An arginine stands at the start of a helix in YehT, directly after a run of three acidic residues, placing opposite charges side by side. This probable bacterial transcriptional regulator was the target for a nanobody of 118 residues.

Target sequence: MSMLTALIADDERLMREQLRAALERVWPELEIVAEARDGGQAVELARAYRPDLAFLDITMPVQSGIAAAMELDGLCPVVFVTAYDQYAIQAFEEGAIDYLLKPVEDDRLARTRQRWQQRAPEAAAPTGSPRCGS

Starting nanobody: QVKLEESGGGLVQAGGSLRLSCAASGSVSSIGEIGWFRQAPGKEREFVADINLRKGRIYYADSVKGRFTIYRDNYKNTVYLQMNSLKPEDTAVYYCNAELRYTVDDYWGQGTQVTVSS

No structure or binding outcome here was measured; all came from computational prediction. Residues are numbered sequentially along each chain, not by an antibody scheme. Each candidate was made from, and compared with, the parent sequence, meaning the best design up to that point. The starting nanobody had no reliable placement on the target.

The first candidate combined Y59I in CDR2 with E99W in CDR3 and was predicted to bind worse. It removed a hydroxyl and a negative charge, but neither it nor the parent docked convincingly, so contacts offered no explanation.

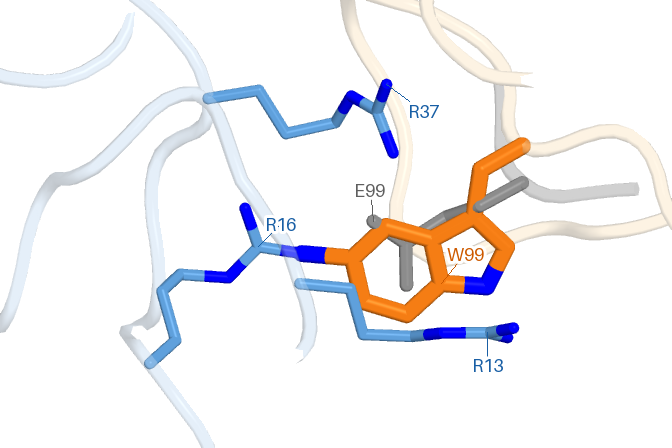
E99W near target R13, R16 and R37, with the old side chain gray, the new one orange and target residues blue. Each close-up shows one of several predicted models, with close polar atoms joined by dashes; the text follows the consensus of the predictions, so the two can differ.

L100F, in CDR3, left predicted affinity about the same. With an aromatic ring in place of the branched leucine, the nanobody still lacked a dependable binding mode.

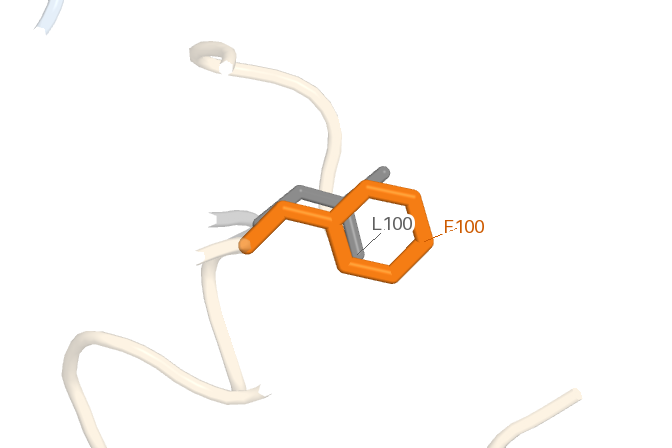
L100F, with no target residue close enough to draw.

G35K in CDR1 together with R101F in CDR3 was computed to be unfavorable. One loop gained a positive charge and the other lost one, but the uncertain placement left the cause unknown.

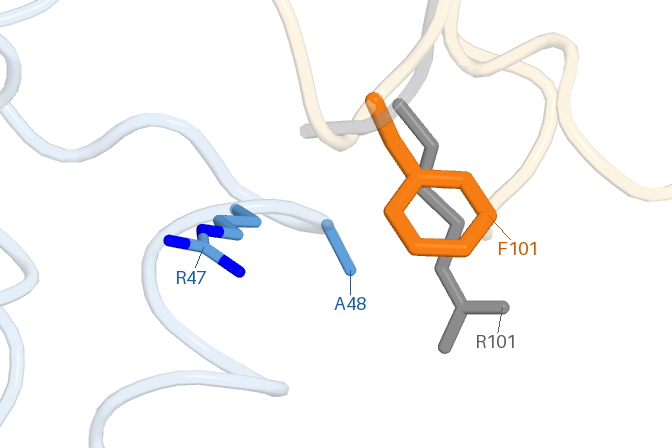
R101F near target R47 and A48, with the old binder laid onto the new pose.

With L100T, predicted binding was essentially unchanged. A small polar side chain did no more to settle the nanobody on the target than phenylalanine had.

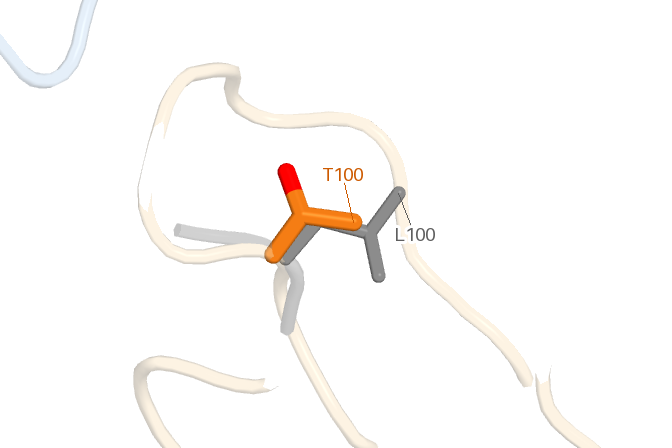
L100T, with no target residue within drawing range.

R57A in CDR2 and T103E in CDR3 gave a candidate predicted to bind more weakly. Both substitutions made the binder more negative, but there was no trustworthy interface against which to interpret that. The starting sequence remained the parent.

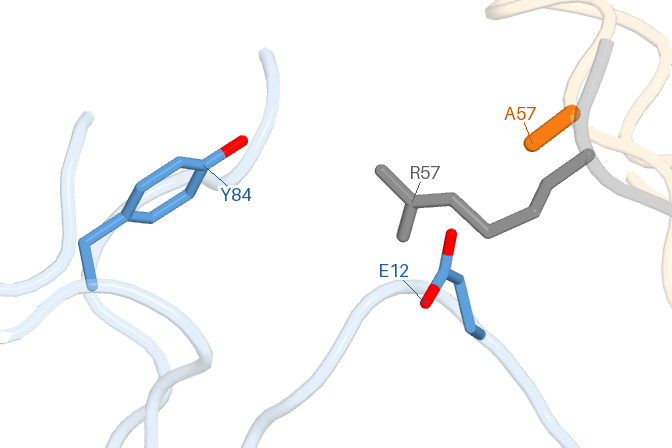
R57A beside target E12 and Y84.

When L100Q and Y102Q were introduced together in CDR3, predicted affinity increased. A defined interface appeared, with binder Q100 making a backbone hydrogen bond to target R37, and Q102 lying at the fringe of target R37, D38 and Q41. Glutamines may suit this polar surface better than leucine and tyrosine, although a backbone bond could equally reflect a change in loop shape. Neither substitution was tested alone, and both were carried forward.

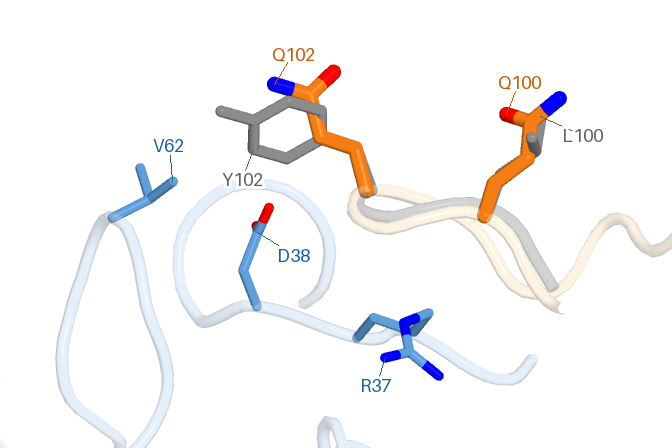
Y102Q and L100Q with target R37, D38 and V62.

Pairing E33D in CDR1 with Y59L in CDR2 made little difference to predicted binding. The shorter aspartate kept the salt bridge to target R37 and contact with R13, but lost contact with E12 and a hydrogen bond to the R13 backbone. Leucine still rested against target L14 and M15, without tyrosine's hydrogen bond to E12. The retained charge pairing and hydrophobic contact were apparently enough, and the parent stayed as it was.

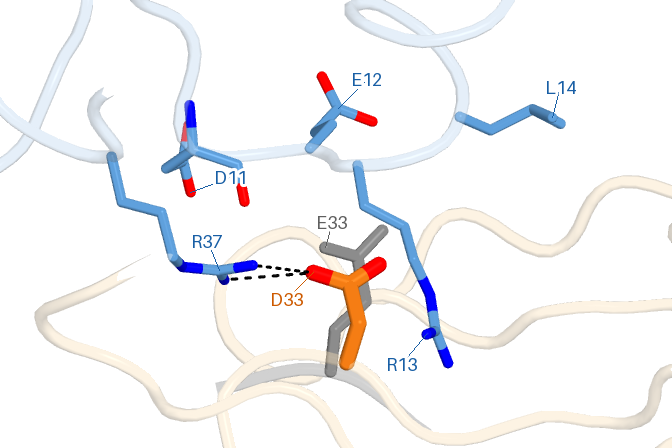
E33D among target D11, E12, R13, L14 and R37.

The candidate carrying G35H and Y59F was predicted to bind far worse. Binder G35 had only grazed target R13, and Y59 had engaged E12, L14 and M15; now the nanobody could not be placed reliably. Since the previous candidate had managed without the tyrosine hydroxyl, crowding by histidine seemed the likelier cause, though it was not isolated.

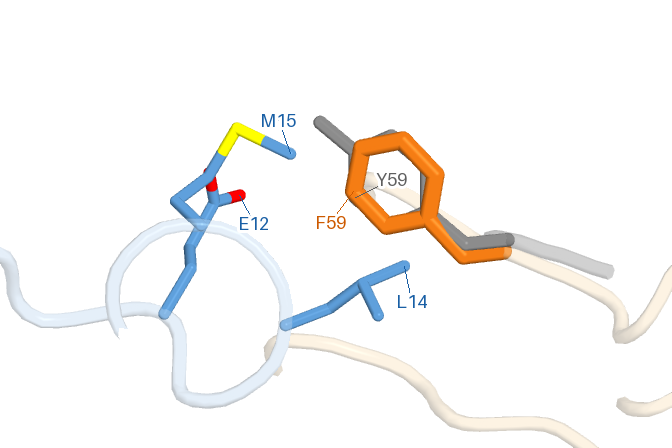
Y59F next to target E12, L14 and M15.

N97Y with V104W, both in CDR3, caused a large decrease in predicted affinity. In the parent, N97 had hydrogen-bonded to target R13 and V104 had lain against R16 and E35. With two large aromatics installed, no dependable pose remained. Either might have been too bulky, and this candidate could not distinguish them.

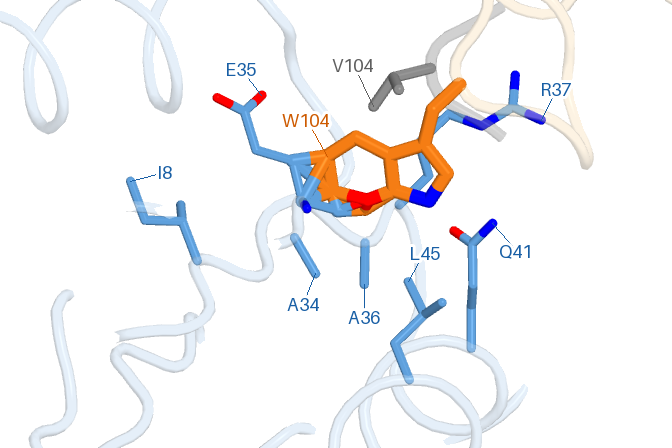
V104W with target I8, A34, E35, A36, R37, Q41 and L45.

R54F, in CDR2, was computed to be favorable. Arginine had formed a salt bridge with target D11 and contacted P61. Phenylalanine gave up the salt bridge but spread across target T59, M60 and P61, while binder K55 also gained contact with T59. Covering this largely nonpolar loop was probably worth more than an ion pair, which must compete with water. F54 joined the parent sequence.

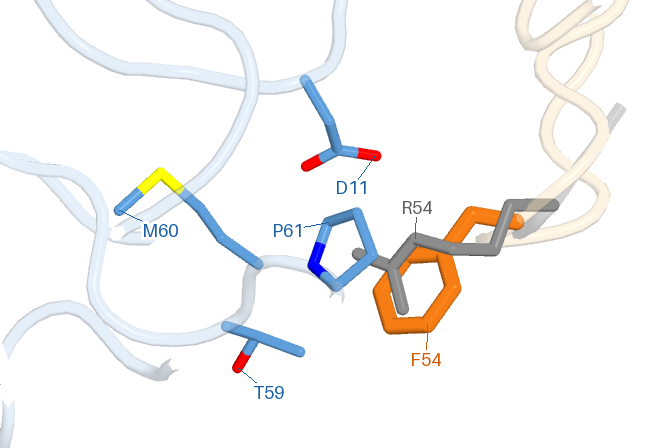
R54F with target D11, T59, M60 and P61.

N52T, in the same loop, was predicted to bind more tightly. Asparagine had hydrogen-bonded to target D11 and its backbone, whereas threonine bonded to E12 instead. Binder F54 gained contact with D11, and K55 lost a salt bridge to E12. The compact threonine may have let the loop settle more comfortably against the acidic residues, and it was retained.

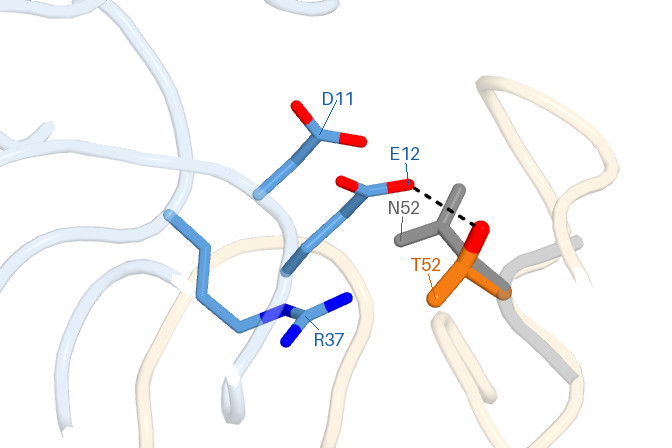
N52T near target D11, E12 and R37.

G32A, in CDR1, was far inferior by the score. Glycine had made a backbone hydrogen bond to target R37, which alanine merely brushed. CDR2 was disturbed too, losing the hydrogen bond from T52 to target E12, the contact of F54 with D11 and the salt bridge from K55 to D10. Such broad effects from one methyl group suggested that this position needed glycine's small size or backbone freedom.

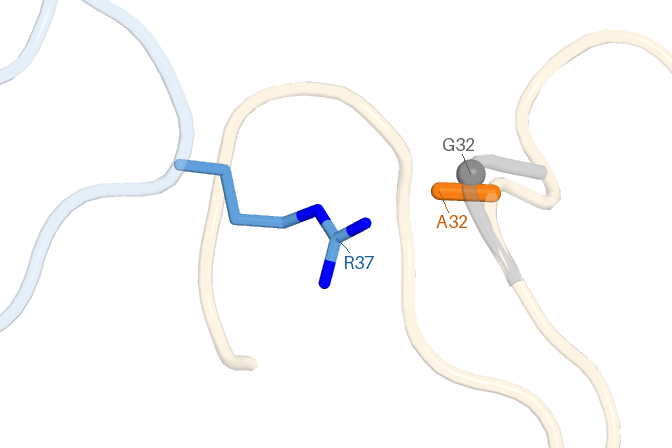
G32A beside target R37.

Combining E33L with K55R sharply lowered predicted affinity. Binder E33 had paired with target R37, while K55 had formed salt bridges with D10, D11 and D57 and a hydrogen bond to the T59 backbone, despite lying near the like-charged target K102. The candidate had no reliable pose. Leucine removed a charge, and arginine's broad tip may have fitted the acidic cluster poorly, but their effects could not be separated.

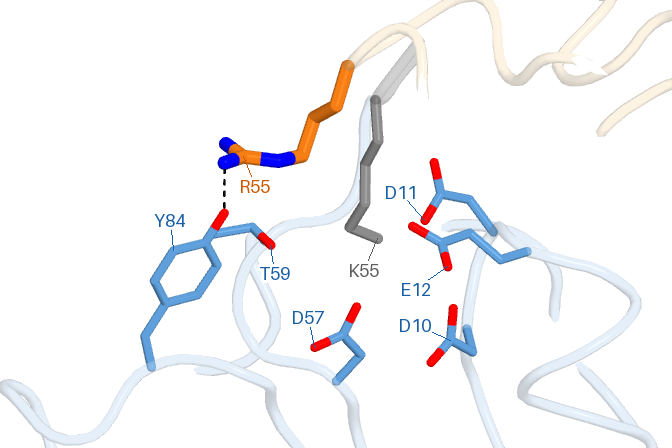
K55R among target D10, D11, E12, D57, T59 and Y84.

G32V with T52N was computed to be strongly unfavorable. The parent's bonds from G32 to target R37 and from T52 to E12 gave way to an uncertain placement. Asparagine at 52 had supported a defined interface earlier, so valine was the stronger suspect, consistent with the result for alanine.

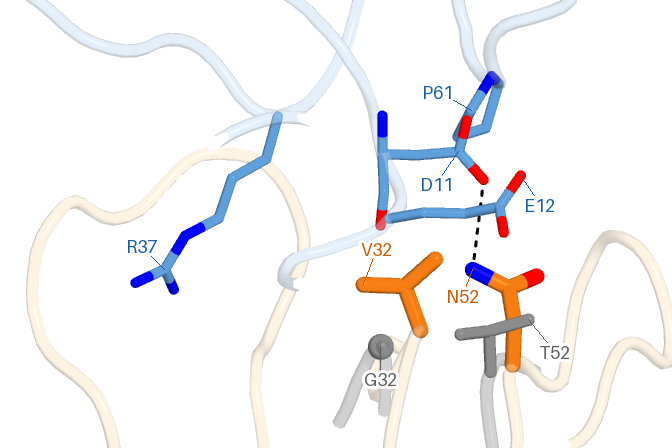
T52N and G32V with target D11, E12, R37 and P61.

N97Y on its own left predicted affinity roughly level, and was not kept. Tyrosine replaced the hydrogen bond to target R13 with packing against it, perhaps an even trade, since aromatic rings associate well with arginine. This pointed to V104W as the likelier problem in the earlier pair, although the parent had changed since then.

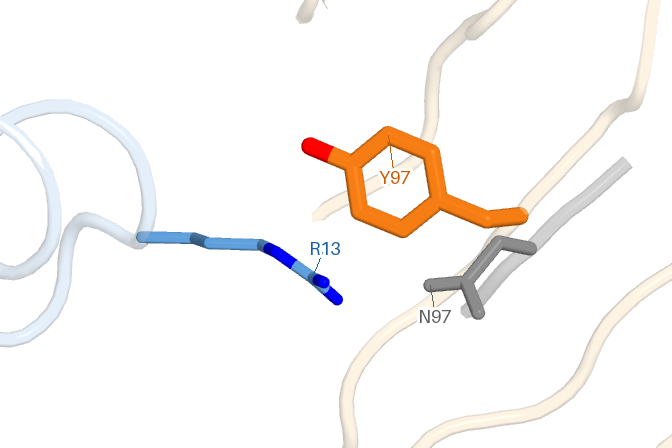
N97Y beside target R13.

L53N in CDR2 plus T103S in CDR3 was predicted to bind better. Neither leucine nor asparagine at 53 held a steady contact, and serine at 103, like threonine, only skimmed target R37 and Q41. Binder V104 even lost its contact with target R16. The contacts did not explain the gain, and both substitutions entered the parent sequence.

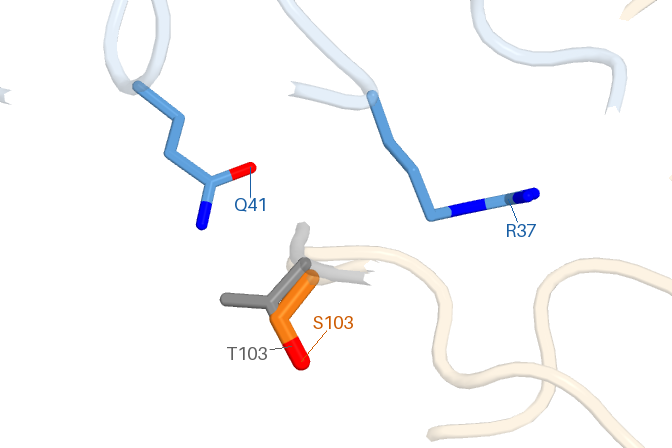
T103S near target R37 and Q41.

With E33S, the nanobody was predicted to bind much more weakly. Glutamate had formed salt bridges with both target R13 and R37, whereas serine offered just a hydrogen bond to R13. CDR3 rearranged its contacts: binder R101 and D106 gained salt bridges to target D38 and R13 respectively, while the backbone bonds from R101 to R37 and from Q102 to Q41 disappeared. The new pairings did not compensate. Alongside the candidates carrying aspartate and leucine, this suggested that negative charge was what mattered at 33.

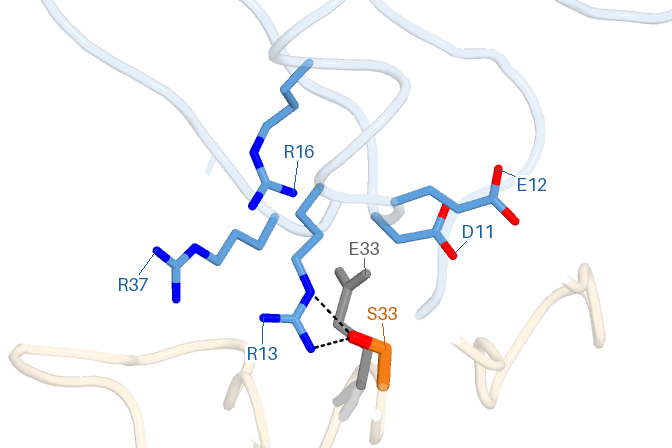
E33S with target D11, E12, R13, R16 and R37.

G35S together with E99T was predicted to bind far worse. Binder E99 had lain against target R13 and formed salt bridges with R16 and R37, while G35 sat just within reach of R13. No convincing pose survived. Losing the acid was a plausible cause, but so was adding a side chain at 35.

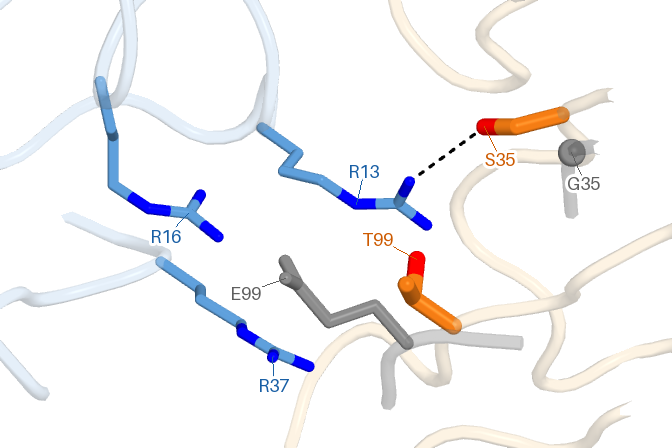
E99T and G35S near target R13, R16 and R37.

The best design overall carried N52T, L53N, R54F, L100Q, Y102Q and T103S. It was predicted to bind far better than the starting nanobody, with a confidently modelled interface.

Final nanobody: QVKLEESGGGLVQAGGSLRLSCAASGSVSSIGEIGWFRQAPGKEREFVADITNFKGRIYYADSVKGRFTIYRDNYKNTVYLQMNSLKPEDTAVYYCNAEQRQSVDDYWGQGTQVTVSS

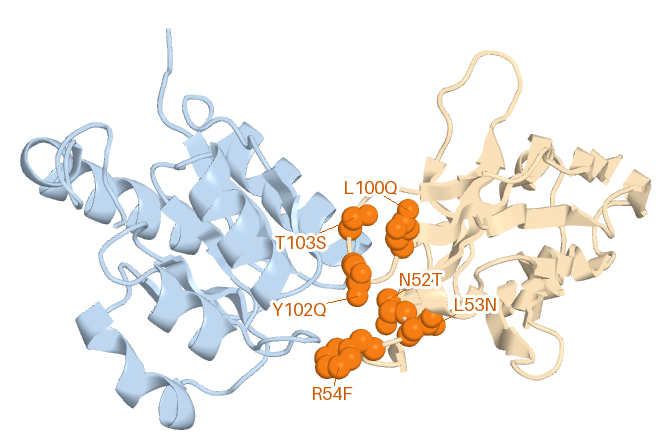
The whole final complex, with the target pale blue, the binder pale orange and side chains that differ from the start as orange spheres.

For this target, the predictions favor acids facing the arginines R13, R16 and R37. Binder E33 had the clearest support, and E99 and D50 also formed salt bridges there. The target's acidic stretch was met by binder K55 at D10, D11 and D57, and by R57 and a small polar T52 at E12. Hydrophobic side chains suited the flanking patches, with binder F54 over target T59, M60 and P61, Y59 against L14 and M15, and framework F47 against L14. In CDR3, the predictions favor the glutamine pair at 100 and 102, in a stretch whose backbone bonded to target R37 and Q41, while position 97 accepted asparagine or tyrosine.

The predictions argue most directly against adding a side chain at binder G32 or removing the charge at 33. Replacing G35 or E99, changing K55 to arginine and placing tryptophan at 104 also look risky, though each was seen only alongside another substitution.